The target is a universal stress protein from Halobacteria.

Target sequence: MVILAAIDRDPGCKGVVETADDLATSMDMELVILHVVPEEGDEEGAREEVTEIVRSAIGDLEGVDLRIMPEQTRRDLPTGRTANHILQVAEDIDPDYIVIGSRKRTGLGKILLGSVSKLILSNAEVPVVTVEQKRRAEA

Starting nanobody (VHH) binder, numbered sequentially along the chain: DVQLQESGGGLVQAGGSLRLSCAASGSISSFRYTGWWRQAPGKEREFVARIFGLSRTDLADSVKGRFTISIDSAENTLALQMNRLKPEDTAVYYCFALHGEQYWGQGTQVTVSS

This is the structural model for those sequences.
């Protein structure tokens, strides 16, 4: 039994990781944490930043399957490539739950989901847990 | 704040068994993981066994098949059952917990004589 948590490089994802780990511990499940690098970007930098977010949230990475994957256009998708990679990983590992972050948009008074989160919620075939992320600029 | 207290160490002949216990001041079932490390004279502290939540375990290769780690929820204790002990298992054994921060016990001596 597996929880899949999809996170970005934002330090605000600390709460997402904490919640995913709390669920995995409480439900006696394995935890897979996934980050998709959104382009030909700095994979090493992403690995370092995401590793530190996870370590700061849960102390160490023992018992956690941390996956840093470059975004691929293997299926030649015009949009939603990050969300589709996450959904493909979910299909491959067959998790019992998916955990993702959400952000509030200041000045509007509403909670807005990013495009990745919206696509995951629309297409996931398992329960999805959303966790509010803290503002990006504040570490 | 988590406090850990080991017990059950002692002297045993090679091939024998010992059971270590570790009492915790917080609910051990809520910790991310708990485990045992050991330190032999002149060596660095090394991993022995850990348990995530209540049931998912990870053991060092050198003790697989001989040691078993478990949690007794009713007693709120972590245990290490050590069978077929070897002189190489002689060390101070430390209880460890990860619950936000790292917590260590004071250690208990295990001595295996040939």
């Amino acid at each position: 039994m597996v929880i899949l948590a999809a996170i970005d490089r934002d330090p605000g994802c600390k709460g997402v990781v904490e919640t995913a780990d709390d669920l995995a511990t409480s439900m006696d499940m394995e935890l897979v944490i996934l980050h998709v690098v959104p382009e030909e970007g700095d994979e090493e930098g992403a690995r370092e930043e995401v590793t530190e977010i996870v370590r700061s949230a849960i102390g160490d990475l023992e018992g956690v399957d941390l996956r840093i994957m470059p975004e691929q256009t293997r299926r030649d998708l015009p949009t939603g490539r990050t969300a589709n990679h996450i959904l493909q990983v979910a299909e491959d590992i067959d998790p019992d739950y998916i955990v993702i972050g959400s952000r509030k948009r200041t000045g509007l008074g509403k909670i807005l989901l990013g495009s990745v989160s919206k696509l995951i919620l629309s297409n996931a075939e398992v329960p999805v847990v959303t966790v509010e992320q803290k503002r990006r600029a504040e570490a | 704040d988590v406090q850990l207290q080991e017990s059950g160490g002692g002297l045993v002949q090679a091939g024998g068994s010992l059971r270590l216990s570790c009492a915790a001041s917080g609910s051990i079932s809520s910790f991310r993981y708990t485990g045992w490390w050991r330190q032999a004279p002149g060596k660095e502290r090394e991993f022995v066994a850990r348990i995530f939540g209540l049931s998912r375990t990870d053991l060092a290769d050198s003790v697989k098949g001989r040691f078993t780690i478990s949690i007794d929820s009713a007693e709120n204790t972590l245990a290490l059952q050590m069978n077929r002990l070897k002189p190489e298992d002689t060390a101070v054994y430390y209880c460890f917990a990860l619950h936000g921060e790292q917590y260590w016990g004071q250690g208990t001596q295990v001595t295996v004589s040939s």

All structures and effects on binding described here come from computation, not from experiment.

## Mutant 1

Gly100→Arg alters a binder CDR3 position that has no stable contact with the target. Predicted binding is improved, and the mutant becomes the parent sequence. Arg100 forms a salt bridge with target Asp22, packs against Glu18 and hydrogen-bonds to the Ala57 backbone, while binder Arg32 rearranges its contacts. A long, positively charged side chain probably suits this acidic helical surface.

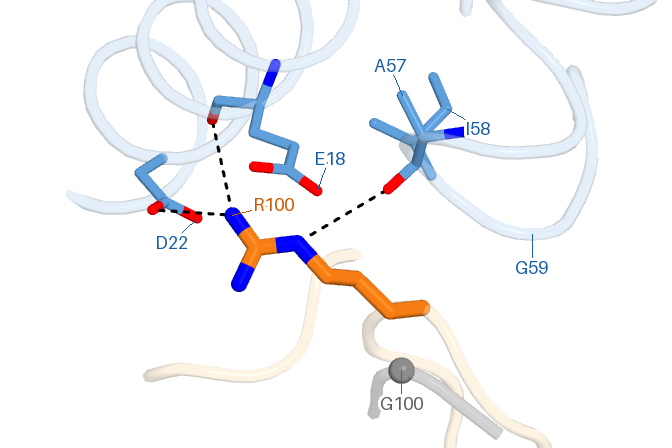
Gly100→Arg near target Glu18, Asp22 and Ala57, with the old side chain gray, the new one orange and target residues blue. Each close-up shows one of several predicted models, with close polar atoms joined by dashes; the text counts only contacts that most of the models share.

## Mutant 2

Gly53→Ala + Ser55→Thr changes two CDR2 residues: Gly53 grazes target Asp28, and Ser55 hydrogen-bonds to it. The pair reduces predicted binding and is not kept. Both new residues only skim Asp28, and the hydrogen bonds to it from Ser55 and the binder's Leu54 backbone disappear. The added methyl groups may shift the loop, though neither mutation is tested alone.

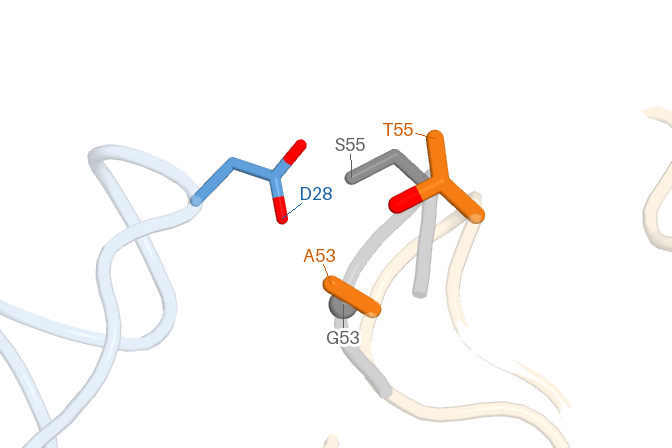
Gly53→Ala + Ser55→Thr beside target Asp28.

## Mutant 3

In Arg32→Asp + Gly53→Arg, the original CDR1 arginine forms a salt bridge with target Asp60, hydrogen-bonds to the Ile58 and Asp60 backbones and packs against Ile58 and Val64. Gly53 lies lightly against target Asp28. Predicted binding is greatly reduced, and the parent sequence stays. No reliable binding arrangement is found. Asp32 would plausibly repel the acidic target, but crowding by Arg53 could also contribute.

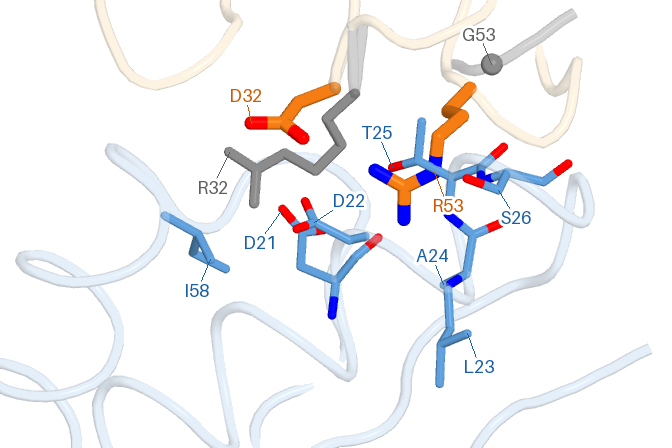
Arg32→Asp + Gly53→Arg laid onto the parent's pose, with target Asp21, Thr25 and Ile58 among the residues drawn.

## Mutant 4

Ser30→Ala + Tyr33→Phe removes two CDR1 hydroxyls. Ser30 brushes target Thr25, while Tyr33 hydrogen-bonds to Asp60 and packs against Glu62. With predicted binding reduced, the mutant is set aside. Ala30 remains peripheral, and Phe33 keeps the packing but cannot make the hydrogen bond. Binder Arg32 trades its salt bridge from target Asp60 to Asp21, and Phe52 loses contact with target Glu62. Weaker anchoring at Asp60 is a likely cause, although the mutations are not separated.

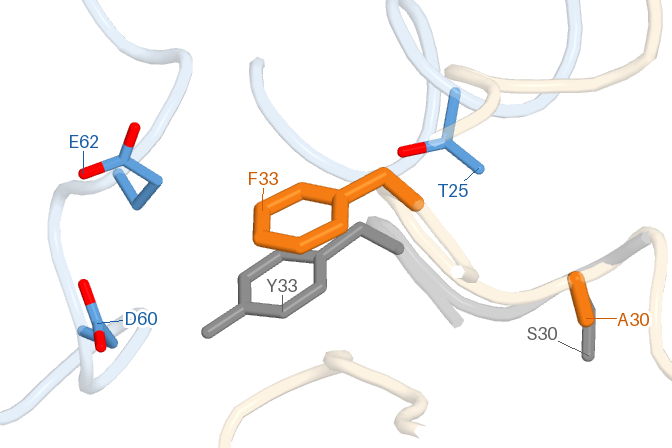
Ser30→Ala + Tyr33→Phe with target Thr25, Asp60 and Glu62.

## Mutant 5

Ser30→Arg + Leu54→Arg replaces a CDR1 serine at the edge of target Thr25 and a CDR2 leucine whose backbone hydrogen-bonds to Asp28. This mutant shows improved predicted binding and takes over as the parent sequence. Arg30 and Arg54 make only glancing contact with those same residues, and the hydrogen bond is lost. The contacts do not explain the gain, which may reflect longer-range attraction to the acidic surface.

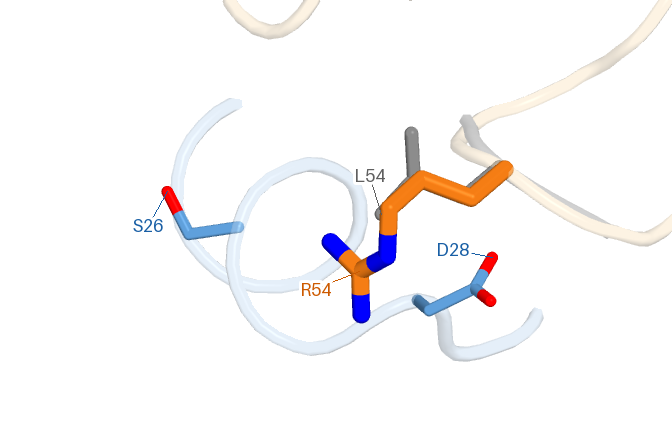
Leu54→Arg near target Ser26 and Asp28.

## Mutant 6

Arg32→Lys shortens the CDR1 side chain that packs against target Ile58 and Val64 and holds Asp60 through a salt bridge and a backbone hydrogen bond. Predicted binding is reduced, so Arg32 is retained. Lys32 instead packs against target Asp21 and forms a salt bridge there. Charge alone seems insufficient: arginine's flat guanidinium group can reach several partners at once, which lysine's amine does less readily.

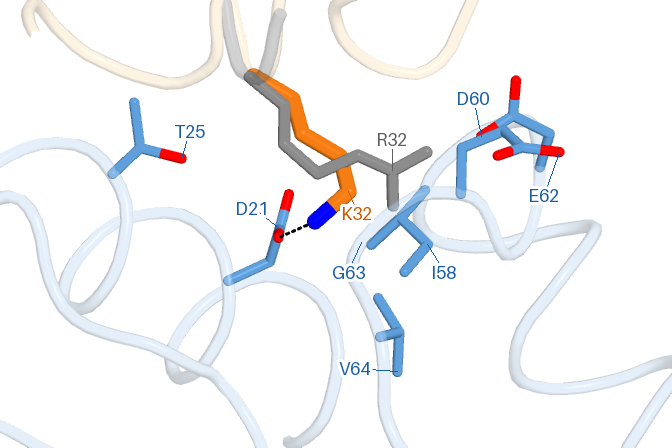
Arg32→Lys among target Asp21, Ile58, Asp60 and Val64.

## Mutant 7

Arg56→Tyr exchanges a CDR2 residue that, in the current parent, packs against Glu30 on a target strand. The result is reduced predicted binding, and the mutation is dropped. Tyr56 finds no lasting partner, and binder Leu98 loses its packing against target Asp60. A flexible cation probably fits this acidic edge better than a neutral ring.

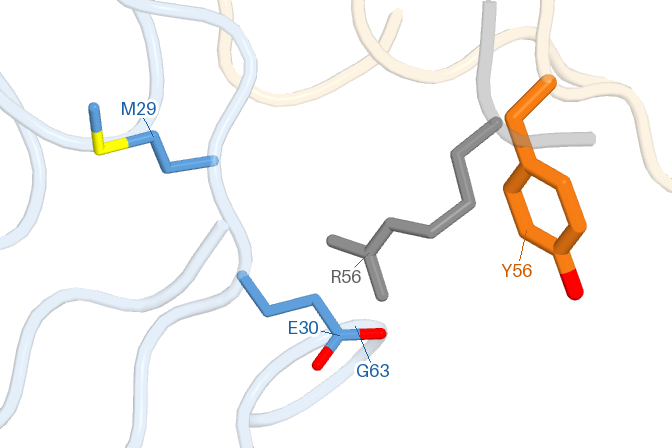
Arg56→Tyr near target Met29, Glu30 and Gly63.

## Mutant 8

Gly53→Phe + His99→Phe places aromatic rings at a CDR2 position that skims target Asp28 and a CDR3 position that skims Asp22. Predicted binding falls sharply, and neither mutation is carried forward. The complex cannot be modelled with confidence. Position 53 may have little room, as every mutant replacing its glycine so far fares worse, but each also carries a second mutation.

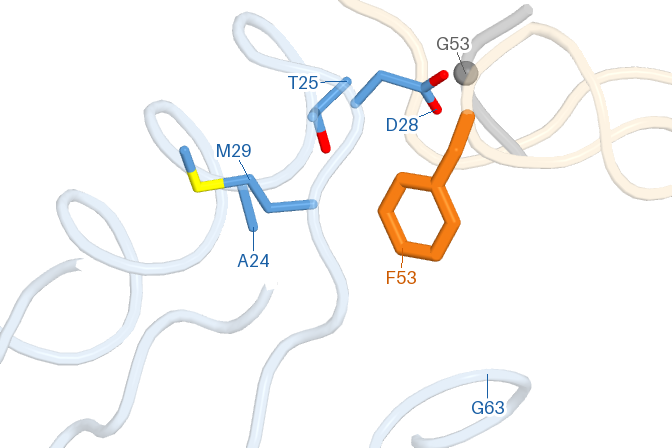
Gly53→Phe with target Ala24, Thr25, Asp28, Met29 and Gly63.

## Mutant 9

Ser29→Tyr + His99→Tyr changes a CDR1 residue in slight contact with target Thr25 and the CDR3 histidine in slight contact with Asp22. Predicted binding improves, making this the parent sequence. Tyr29 stays marginal, whereas Tyr99 packs against Asp22 and hydrogen-bonds to it. Binder Arg32 and Leu98 lose packing against target Val64 and Asp60, respectively. The contacts point to the tyrosine hydroxyl meeting the Asp22 carboxylate as a likely benefit, though no single mutant confirms this.

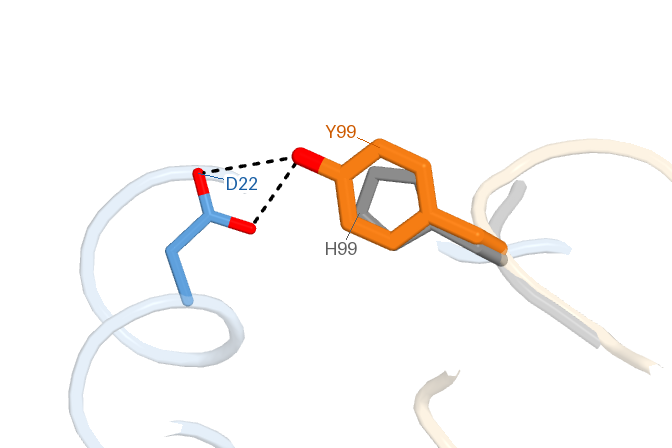
His99→Tyr beside target Asp22.

## Mutant 10

Arg50→His alters the CDR2 residue that packs against target Glu62 and forms a salt bridge with it. A large reduction in predicted binding follows, and Arg50 stays. No dependable pose emerges. Histidine is shorter and mostly neutral, so it probably cannot maintain the salt bridge, and it may leave the negative charge of binder Asp58 unbalanced near Glu62.

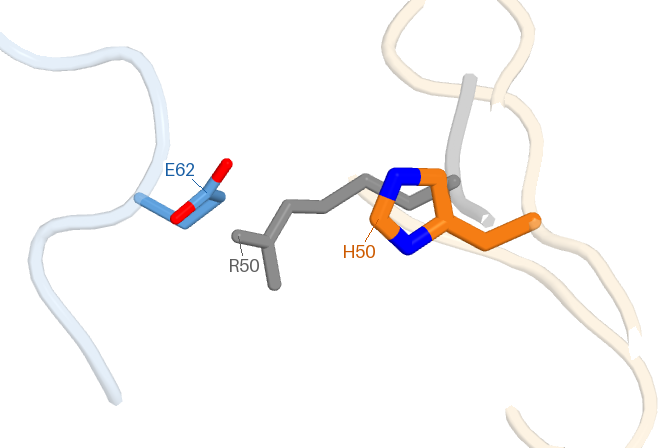
Arg50→His beside target Glu62.

## Mutant 11

Arg100→Met removes the charge from the CDR3 side chain that packs against target Glu18 and pairs with Asp22. Predicted binding is strongly reduced, and the parent sequence is kept. Met100 merely grazes target Gly59. Binder Tyr99 loses its hold on Asp22, and Arg32 its hydrogen bond to the target Asp60 backbone, although Ser55 gains one to target Asp28. Length without charge appears inadequate, and Arg100 may also help position its neighbor.

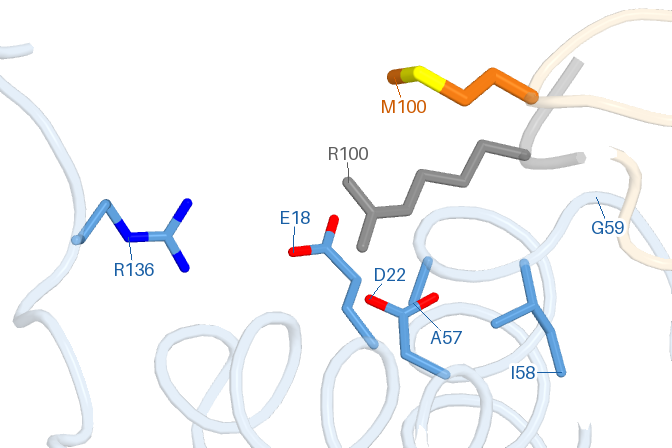
Arg100→Met with target Glu18, Asp22 and Gly59.

## Mutant 12

Arg56→Thr + Arg100→Asn replaces two arginines with short polar residues. In this parent, Arg56 hydrogen-bonds to the target Gly63 backbone, and Arg100 engages Glu18 and Asp22. The mutant has much reduced predicted binding and is discarded. Its placement on the target is uncertain. Lost charge and reach are plausible causes, consistent with the single mutants at both positions.

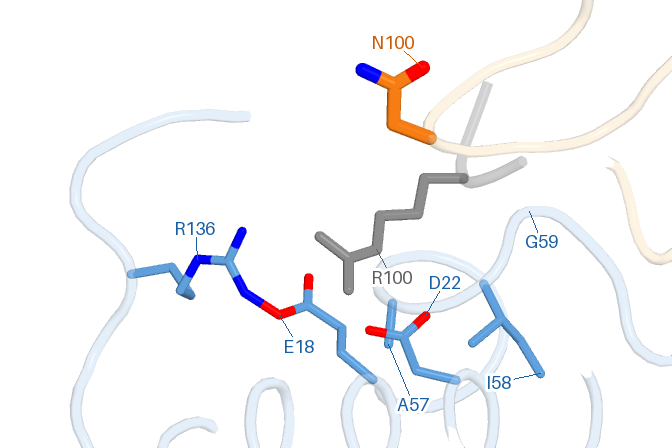
Arg100→Asn laid onto the parent's pose, near target Glu18, Asp22 and Ala57.

## Mutant 13

Ser55→His enlarges a CDR2 residue that now only brushes target Asp28. Predicted binding is essentially unchanged, and the parent keeps Ser55. His55 is similarly peripheral, while binder Arg32 gains a hydrogen bond to the target Ile58 backbone. The position seems to have room for a ring without profiting from it.

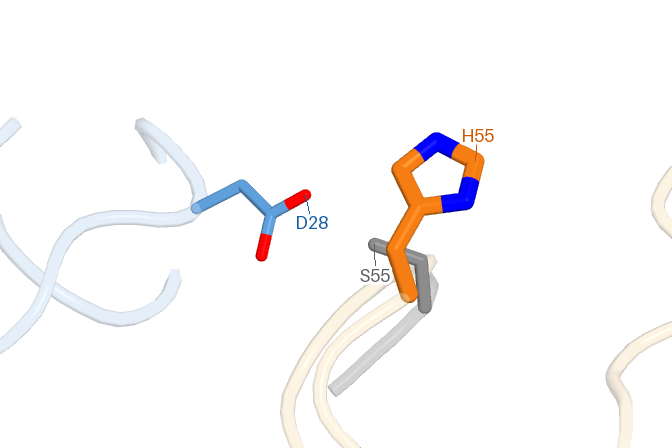
Ser55→His beside target Asp28.

## Mutant 14

Leu98→Met + Arg100→Leu changes two CDR3 residues: Leu98 rests against target Gly59, and Arg100 contacts Glu18 and forms the Asp22 salt bridge. Predicted binding drops substantially, so the mutant is not adopted. Met98 packs against target Asp60 and Leu100 against Ile58, but binder Tyr99 releases Asp22 and Arg32 loses a backbone hydrogen bond. The resemblance to Arg100→Met suggests that hydrophobic packing cannot replace the charge pair.

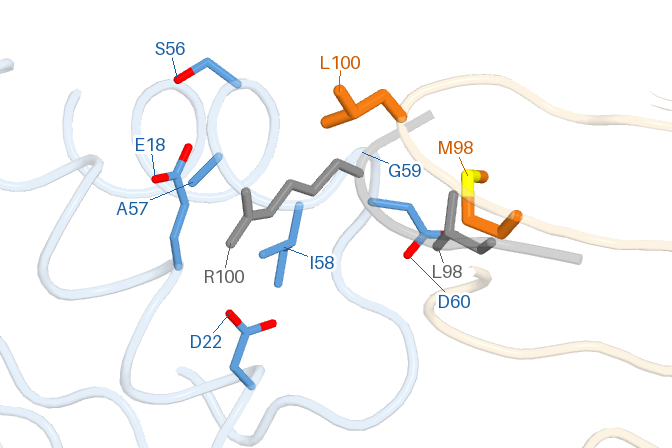
Leu98→Met + Arg100→Leu with target Glu18, Asp22, Ile58, Gly59 and Asp60.

## Mutant 15

Phe31→Leu + Phe52→Arg replaces a CDR1 ring that skims target Thr25 and a CDR2 ring that lies against Glu62 and Gly63. Together they greatly reduce predicted binding, and both phenylalanines are retained. No convincing complex is obtained. Added positive charge is evidently not always enough: Phe52 may supply a flat surface for the target loop, and Phe31 may support the shape of CDR1.

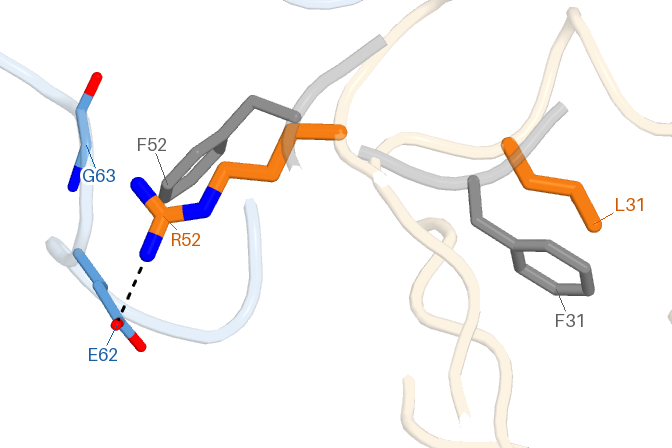
Phe31→Leu + Phe52→Arg, with target Glu62 and Gly63.

## Mutant 16

Phe31→Trp + Tyr33→Phe again changes the ring bordering target Thr25, along with the tyrosine that hydrogen-bonds to Asp60 and packs against Asp60 and Glu62. Predicted binding is severely reduced, and the parent sequence stands. The binder has no well-defined pose. Phe33 also appears in mutant 4, where the loss is smaller, so the bulk of Trp31 may compound the missing hydroxyl, though the parents differ.

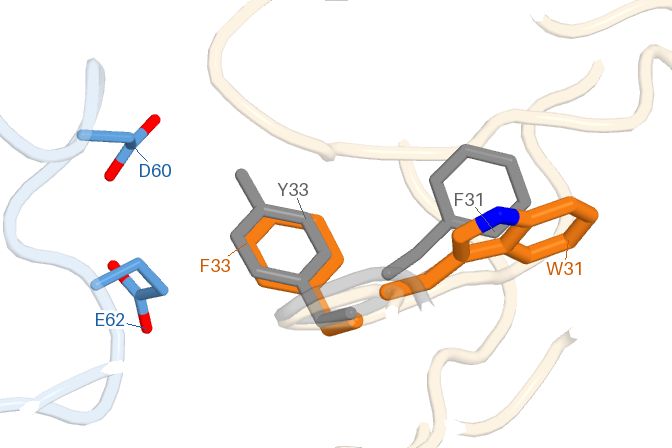
Phe31→Trp + Tyr33→Phe, with target Asp60 and Glu62.

## Mutant 17

Tyr33→Asn + Phe52→Val shrinks two aromatic residues on the same target loop, Tyr33 at Asp60 and Glu62, and Phe52 at Glu62 and Gly63. The reduction in predicted binding is large, and neither mutation is kept. The model yields no trustworthy arrangement. The smaller side chains probably leave this loop poorly covered, but their separate effects are unknown.

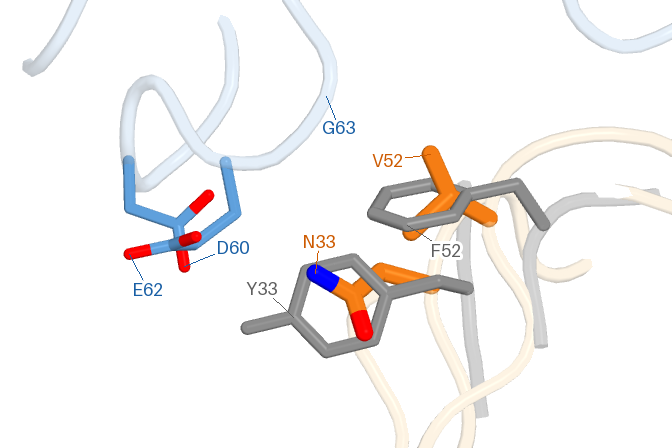
Tyr33→Asn + Phe52→Val laid onto the parent's pose, beside target Asp60, Glu62 and Gly63.

## Mutant 18

Tyr99→Met + Arg100→Phe replaces both CDR3 partners of target Asp22, one a hydrogen-bond donor and the other a salt-bridge partner that also touches Glu18. Predicted binding is much reduced, leaving the parent sequence in place. Met99 only grazes target Ile58, and Phe100 brushes target Arg55, Ser56 and Gly59. Binder Ser55 and Arg56 gain contacts with target Asp28, but these apparently cannot offset abandoning Asp22.

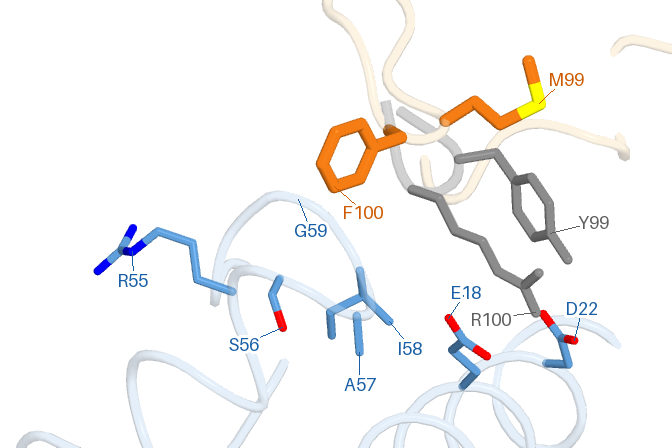
Tyr99→Met + Arg100→Phe with target Glu18, Asp22, Arg55, Ser56, Ile58 and Gly59.

## Final design

The best design overall is mutant 9, which carries Ser29→Tyr + Ser30→Arg + Leu54→Arg + His99→Tyr + Gly100→Arg. Its predicted binding is greatly improved over the start, and its interface is modelled with confidence.

Final sequence: DVQLQESGGGLVQAGGSLRLSCAASGSIYRFRYTGWWRQAPGKEREFVARIFGRSRTDLADSVKGRFTISIDSAENTLALQMNRLKPEDTAVYYCFALYREQYWGQGTQVTVSS

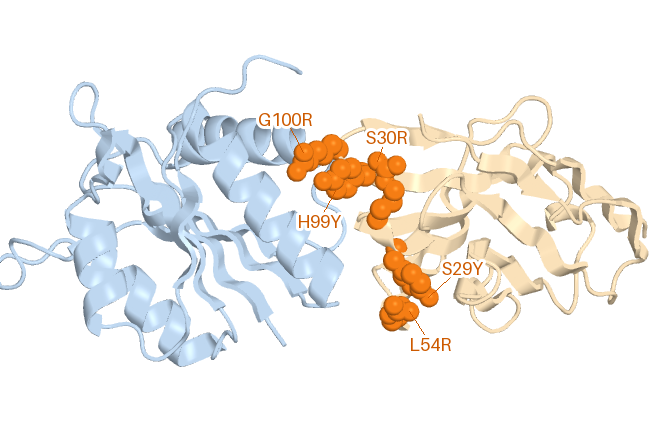
The whole final complex, with the target pale blue, the binder pale orange and side chains that differ from the start as orange spheres.

## What the predictions favor

The predictions favor arginines and aromatic residues arranged over two acidic patches. On the target helix bearing Glu18 and Asp22, they favor binder Arg100 for its charge and reach, beside Tyr99 as a hydrogen-bond donor. On the target loop from Asp60 to Gly63, they favor Arg50 paired with Glu62, Tyr33 bonded to Asp60, and the Phe52 ring against Glu62 and Gly63, with Arg56 at the edge. Binder Arg32 links the patches through target Asp21 and Asp60, and even lysine is a poorer substitute.

Peripheral binder positions 29, 30, 54 and 55 appear more tolerant of larger side chains. The main things to avoid are uncharged residues at position 100 and giving up the arginines at 32, 50 and 56. Replacing Phe31, Tyr33, Phe52 or Gly53 is also disfavored, although that evidence comes only from paired mutations.